# Nanobody recognition of a DUF4406 domain-containing protein

The site considered here, on a DUF4406 domain-containing protein from Bacteroidales, posed a mixed chemical problem. Its aromatic and aliphatic side chains lay among the backbone groups of helix ends, loops and a strand edge, so a binder had to cover nonpolar surface without stranding polar atoms. All structures and outcomes below were computed rather than measured.

Target sequence: MKWYISGKISGLPTDQVTAKFQQAEQQIRAFGHEPVNPINNGLGSEASWNEHLVADVALLLECDAIYLLKDWGDSRGSRIEANIAEECGLQIVHQPEYATYESRM

Starting nanobody: EVQLVESGGGVVQPGGSLRLSCAASGFTVSAVDMYWYRQAAGIERELIASILRDGSTNYVDSVKGRFTISRDNSENTMYLQMNSLRAEDTGLYYCAALLRIPGTNTLPFYWGQGTLVTVSS

Here is the predicted structure of the unmutated complex.
Amino acid sequence: MKWYISGKISGLPTDQVTAKFQQAEQQIRAFGHEPVNPINNGLGSEASWNEHLVADVALLLECDAIYLLKDWGDSRGSRIEANIAEECGLQIVHQPEYATYESRM
Amino acid sequence: EVQLVESGGGVVQPGGSLRLSCAASGFTVSAVDMYWYRQAAGIERELIASILRDGSTNYVDSVKGRFTISRDNSENTMYLQMNSLRAEDTGLYYCAALLRIPGTNTLPFYWGQGTLVTVSS
């Protein structure tokens, strides 16, 4: 199945965003599914926020599921995408949250 | 009620083998996507293997060729066969399932308690 990666982009350093979405790609492949990463939606840095959103929603609606990253709730774009996914009947999968455990070894 | 119970962990020498079991109740193992995770001390849990409802399997590179995920529908149990074990395989091993909440399109992860695997000489 195709899983659309949804998470916070705006207000974060570009290298952190790229690494976060690449990690999500690896997770989705390990789950046995095909990642769709909106970072490379074909629009340049001059495209408006609304133009990026339209392109991203088009990608989202081609997918079977939305993969919501841990910070999705802090992103207006991710909240919009999650609502669209819910209303359009896409599967909603939250990125698992892991606590770092103290050493037990 | 949904439950996942891991077993089969223990102490083994490098190069040895173990088989982990994940007994499921409250759902049918063949009807959902299921996973094995592991966690070493001080590190976040990592997904290592998956078995989808269609029977297809996937592995991370660090375990590919050494570990085999499988399930037995008659026992409602998922397995992880671990061969050629190494020191870096030491950790807690968790099974997980993606199970849809009835009446929604949300698929939360359900987790077992974990079983400890120690690889030491």

Residues are numbered sequentially along each chain, not by an antibody scheme. In the starting model, the binder's CDR1 and CDR2 loops met the target from A30 to H33, CDR3 ran alongside target Q91 and I92, and framework residues gathered around target Y98. Each candidate was made from the best design so far and compared with it.

## 1. N105S

With N105S in CDR3, the nanobody was predicted to bind far worse. The asparagine had hydrogen-bonded to the backbone of target E86 and L90 and lain against L90 and I92, while its main chain paired with I92. Serine may have been too short to span those groups, but the candidate could not be placed reliably on the target.

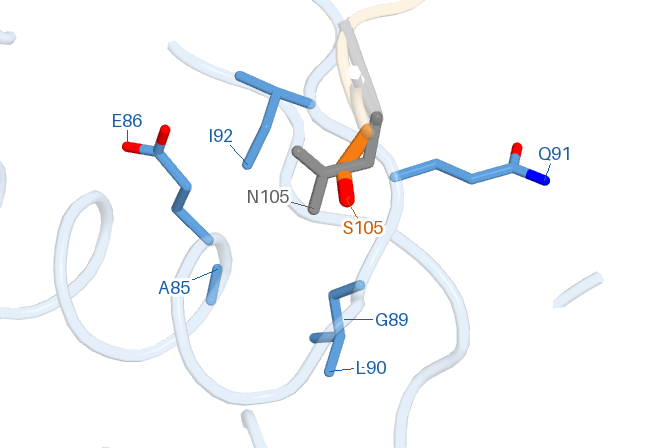
N105S, with the old side chain in gray, the new one in orange, and target A85, E86, G89, L90, Q91 and I92 in blue. Throughout, dashed lines are the polar contacts of just the one model drawn; the description keeps to bonds found in a majority of the models.

## 2. S50L

The CDR2 change S50L made predicted binding far worse. Binder S50 had formed a hydrogen bond to the backbone of target A30 and rested against F31. Leucine lacks the hydroxyl and needs more room, either of which could explain the loss, although the new complex was too uncertain to interpret.

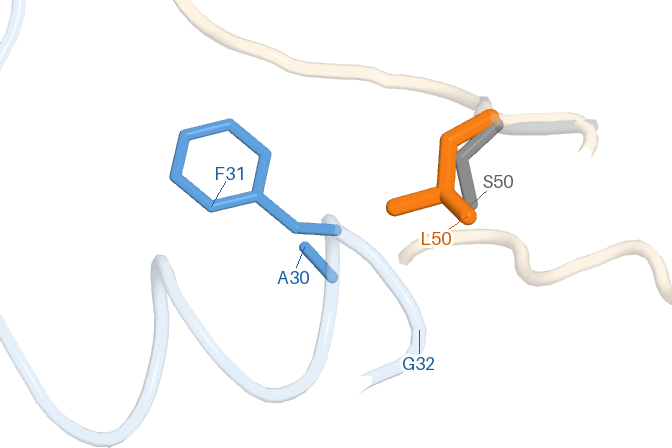
S50L laid onto the earlier design's pose, beside target A30, F31 and G32.

## 3. N105M

The N105M candidate was predicted to bind worse than the starting design, which was retained. No dependable arrangement emerged. Methionine could in principle cover target L90 and I92, but it has no amide to reproduce the asparagine's hydrogen bonds to the target backbone.

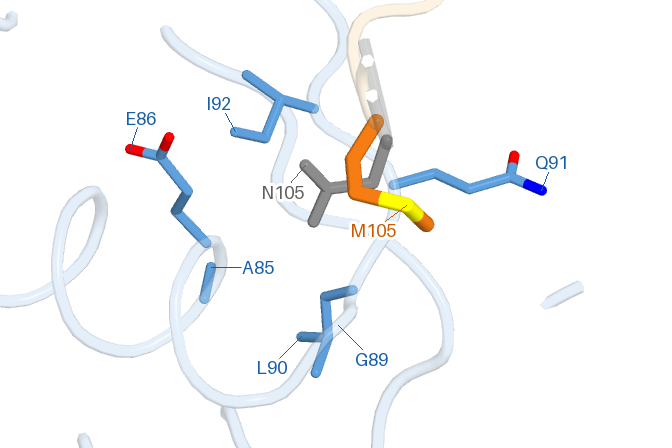
N105M near target E86, L90 and I92.

## 4. F109L

F109L, in CDR3, was predicted to bind far better and became the best design so far. Phenylalanine had touched target F31 and P96, whereas leucine kept only P96. Elsewhere, binder L98 gained contact with target F31, and binder N105 with target G89. The leucine may therefore have let the loop settle more favorably, with a neighbor covering the surface it had vacated.

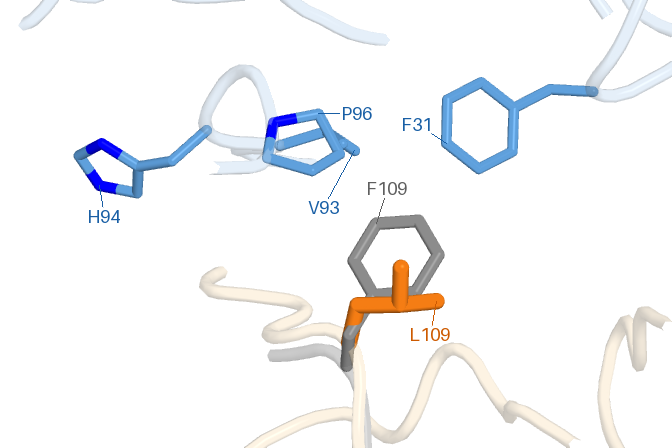
F109L among target F31, V93, H94 and P96.

## 5. N105Q/L107R

Together, N105Q/L107R gave far worse predicted binding than the F109L design. Both original residues had paired through their main chains with target I92, and binder L107 had leaned on target Q91. Lengthening the amide or adding a charge could have disturbed this pairing, but no trustworthy complex was obtained and neither change was tested alone.

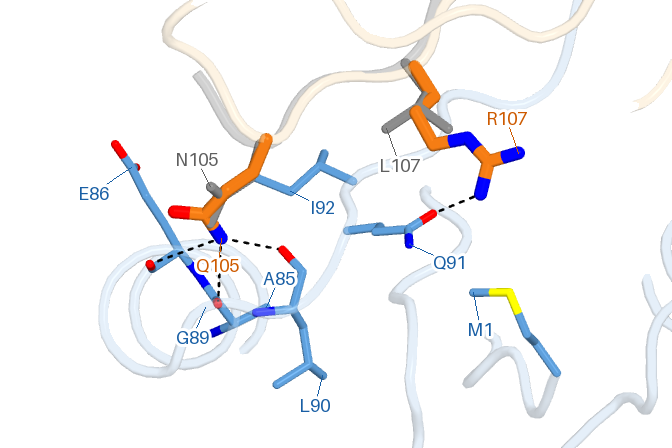
N105Q/L107R with target residues including M1, E86, L90, Q91 and I92.

## 6. R53S/N58R

Predicted binding was essentially unchanged by R53S/N58R, and the pair was not kept. Binder R53 had only grazed target M1 and Q91, and serine found no lasting partner. At binder position 58, a faint contact with target G32 became equally faint contacts with R29, A30 and G32. Both CDR2 positions appeared peripheral.

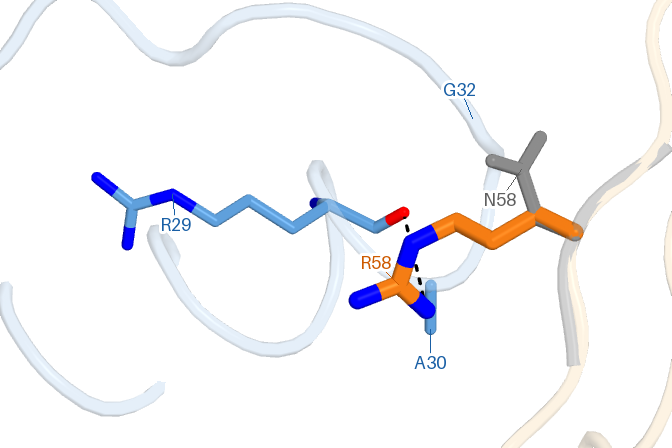
N58R beside target R29, A30 and G32.

## 7. R53Y

On its own, R53Y was predicted to bind worse. Tyrosine gave up the arginine's marginal contacts with target M1 and Q91 and established none of its own. Serine had lost the same contacts in the preceding candidate without a net penalty, so they did not explain this result.

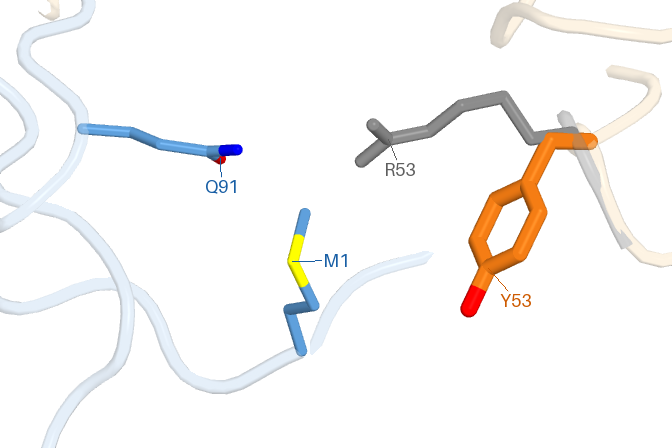
R53Y near target M1 and Q91.

## 8. R53L/T106L

The candidate carrying R53L/T106L was predicted to bind worse. Binder L53 made no persistent contact. In CDR3, L106 settled against target I92, where threonine had only brushed I92 and H94, and binder L107 reached target V93. The added nonpolar contact thus brought no net benefit, and the loss could not be assigned to either change.

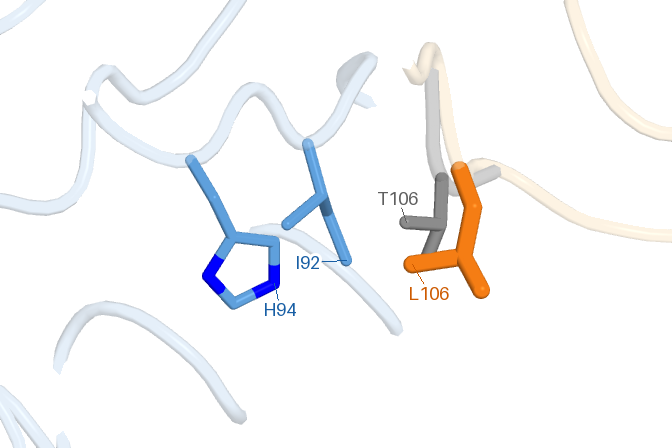
T106L beside target I92 and H94.

## 9. Y35L

Y35L, in CDR1, worsened predicted binding. Tyrosine had both lain against target F31 and hydrogen-bonded to its backbone, while leucine preserved only the packing. Binder S50 gained packing and a backbone hydrogen bond at target F31, and binder E44 formed a salt bridge with target K70, but these apparently did not make up for the tyrosine.

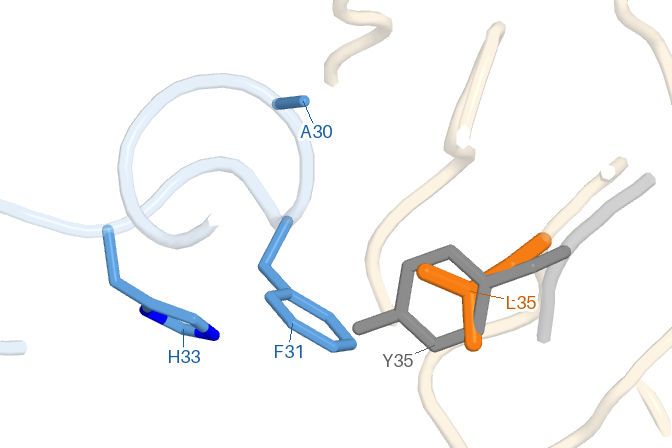
Y35L with target A30, F31 and H33.

## 10. R53Y/L109F

R53Y/L109F was predicted to bind far worse, leaving F109L as the best design so far. The candidate's position on the target was too uncertain to show what replaced the contact between binder L109 and target P96. The outcome agreed with the earlier single changes, since it combined an unfavorable tyrosine with the reversal of a large gain.

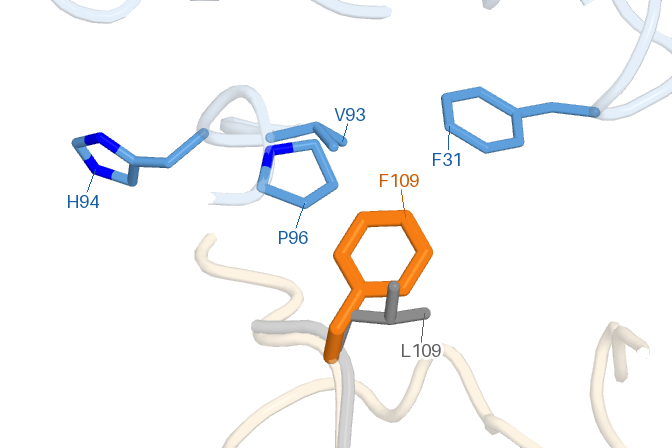
L109F among target F31, V93, H94 and P96.

## 11. L52I/R53P

With L52I/R53P, the nanobody was predicted to bind better, and both changes were carried forward alongside L109. Packing at binder position 52 moved from target G32 to H33, while P53 had no stable contact. Binder L98 shifted from target F31 to V93, and binder Y35 lost its hydrogen bond to the F31 backbone. Branched isoleucine and rigid proline may have held CDR2 in a more suitable shape, but their contributions were not separated.

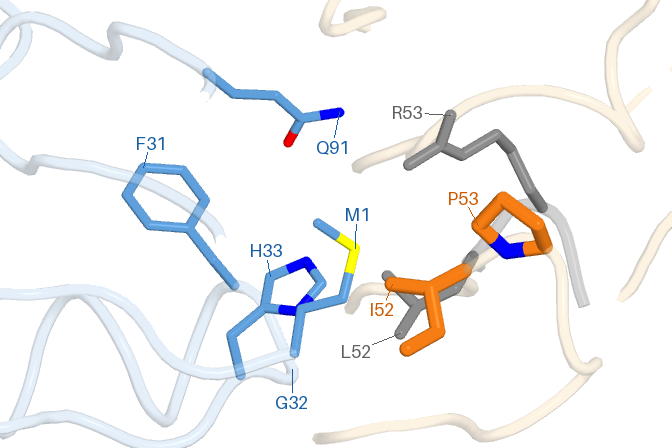
L52I/R53P with target M1, F31, G32, H33 and Q91.

## 12. N58W

N58W left predicted binding about the same and was not adopted. Tryptophan rested on target A30, where asparagine had only skimmed R29, A30 and G32. Binder Y35 recovered its hydrogen bond to target F31, but binder L98 lost target V93. A larger side chain at this margin seemed merely to trade one contact for another.

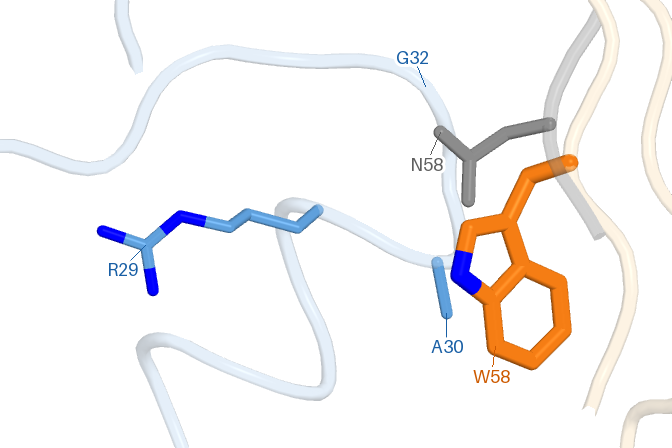
N58W beside target R29, A30 and G32.

## 13. L109W

The L109W candidate was predicted to bind better and became the best design so far. Tryptophan kept the contact with target P96, extended to F31 and hydrogen-bonded to the backbone of H94. Binder N105 also gained packing against target L90, although binder Y37 lost a hydrogen bond to target Y98. The indole offers both a broad nonpolar face and an NH donor, which leucine and phenylalanine lack, and this combination plausibly suited the site.

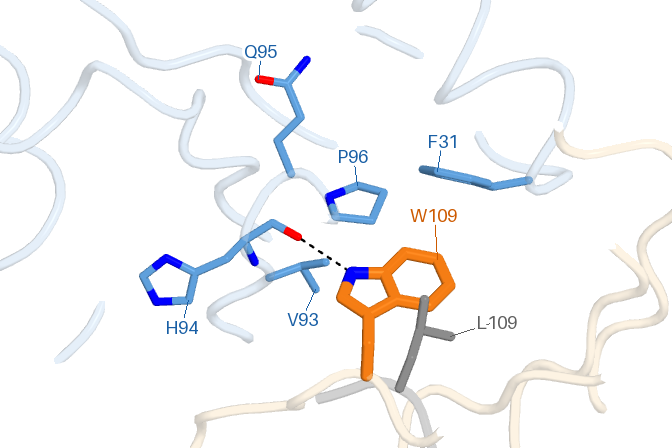
L109W among target F31, V93, H94, Q95 and P96.

## 14. S50M

After S50M, predicted binding was far worse. Methionine lay against target F31 and G32, but the serine's hydrogen bond to the backbone of target A30 was gone. Taken with S50L, this suggested that a small hydroxyl-bearing residue fitted here better than a larger nonpolar one.

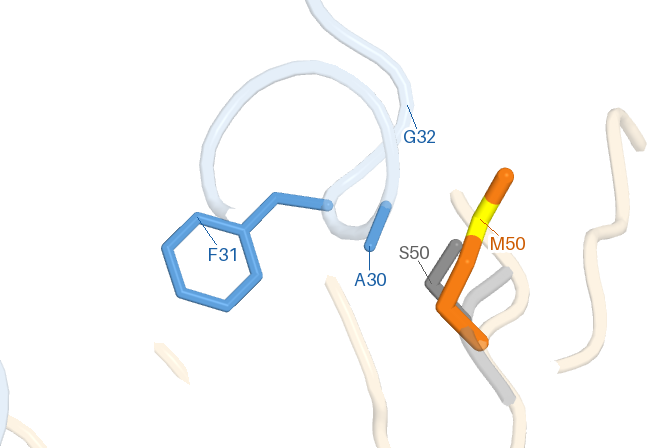
S50M beside target A30, F31 and G32.

## 15. Y35G

Y35G was predicted to bind worse. Glycine scarcely reached target F31, which the tyrosine had covered, and binder Y37 lost its packing against target Y98. Binder D33 gained contact with F31, and binder Q39 with target Y101 and the A99 backbone, without offsetting the loss. Because Y35 had no hydrogen bond to the target in the parent design, its ring probably mattered in its own right.

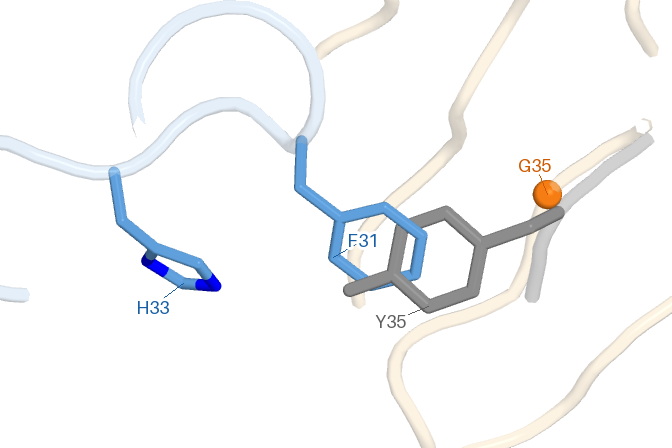
Y35G near target F31 and H33.

## 16. D33L

The CDR1 change D33L led to far worse predicted binding. The aspartate had hydrogen-bonded to target H33, whereas leucine made only glancing contact with target W3 and H33. A carboxylate can accept a hydrogen bond from histidine, and leucine evidently supplied too little packing in exchange.

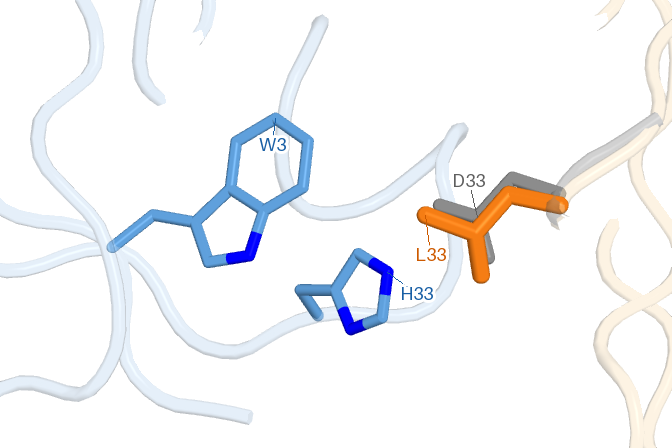
D33L near target W3 and H33.

## 17. I52L/W109F

I52L/W109F, which restored the starting residues at both positions, was predicted to bind worse. Binder L52 touched target G32 as well as H33, and F109 retained target F31 and P96 but lost the bond to the H94 backbone. New hydrogen bonds from binder Y37, Q39 and S50 to target Y98, A99 and F31, respectively, did not compensate. Loss of the indole donor was a plausible cause, though the change at position 52 could also have contributed.

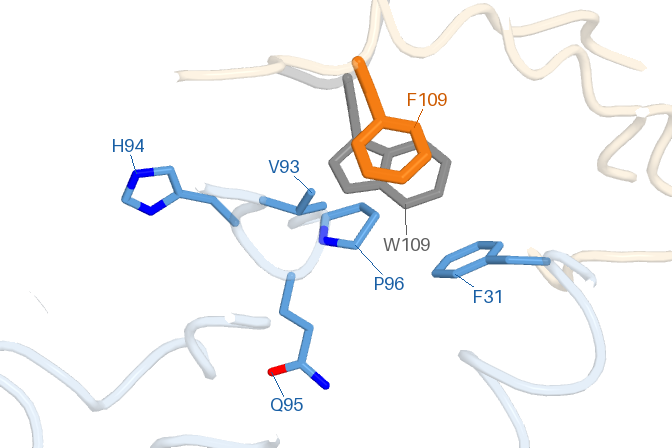
W109F among target F31, V93, H94, Q95 and P96.

## The final design and the preferences of the site

The best design overall was candidate 13, which differed from the starting nanobody by L52I/R53P/F109W and was predicted to bind far better than it.

Final sequence: EVQLVESGGGVVQPGGSLRLSCAASGFTVSAVDMYWYRQAAGIERELIASIIPDGSTNYVDSVKGRFTISRDNSENTMYLQMNSLRAEDTGLYYCAALLRIPGTNTLPWYWGQGTLVTVSS

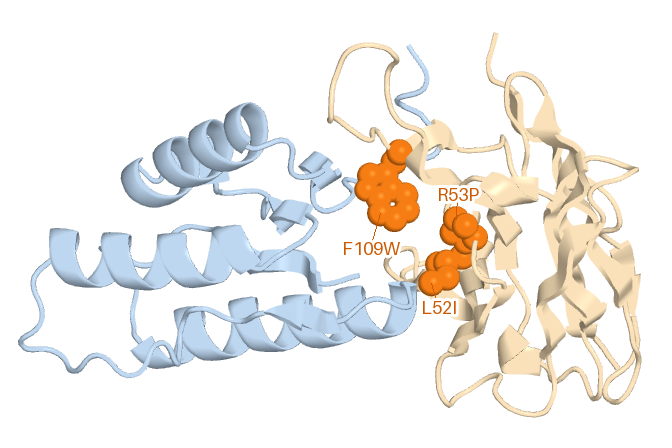
The whole final complex, with the target in pale blue, the binder in pale orange and the side chains that differ from the start as orange spheres.

The predictions favored a binder that combined nonpolar cover with hydrogen bonds to the target's backbone. In the confidently modelled final interface, binder N105 and L107 paired with target I92, and the N105 amide reached the backbone of target E86 and L90. Tryptophan was preferred at binder position 109, where it bridged target F31 and P96 and bonded to H94. Size alone did not account for that preference, since leucine also outperformed phenylalanine.

Around target A30 to H33, the predictions favored a polar acceptor at binder D33, an aromatic ring at Y35 and a small hydroxyl at S50, with I52 and P53 supported only as a pair. Binder L47 covered target A30 and F31, binder L98 covered target W3 and V93, and binder Y37, E44, R45 and W111 surrounded target Y98, although none of these positions was varied.

The changes most clearly disfavored were nonpolar replacements for binder D33, S50 and N105, along with shortening N105 to serine. Added bulk at binder position 58, or at 106 in the one combination tried, brought new contacts but no better predicted binding.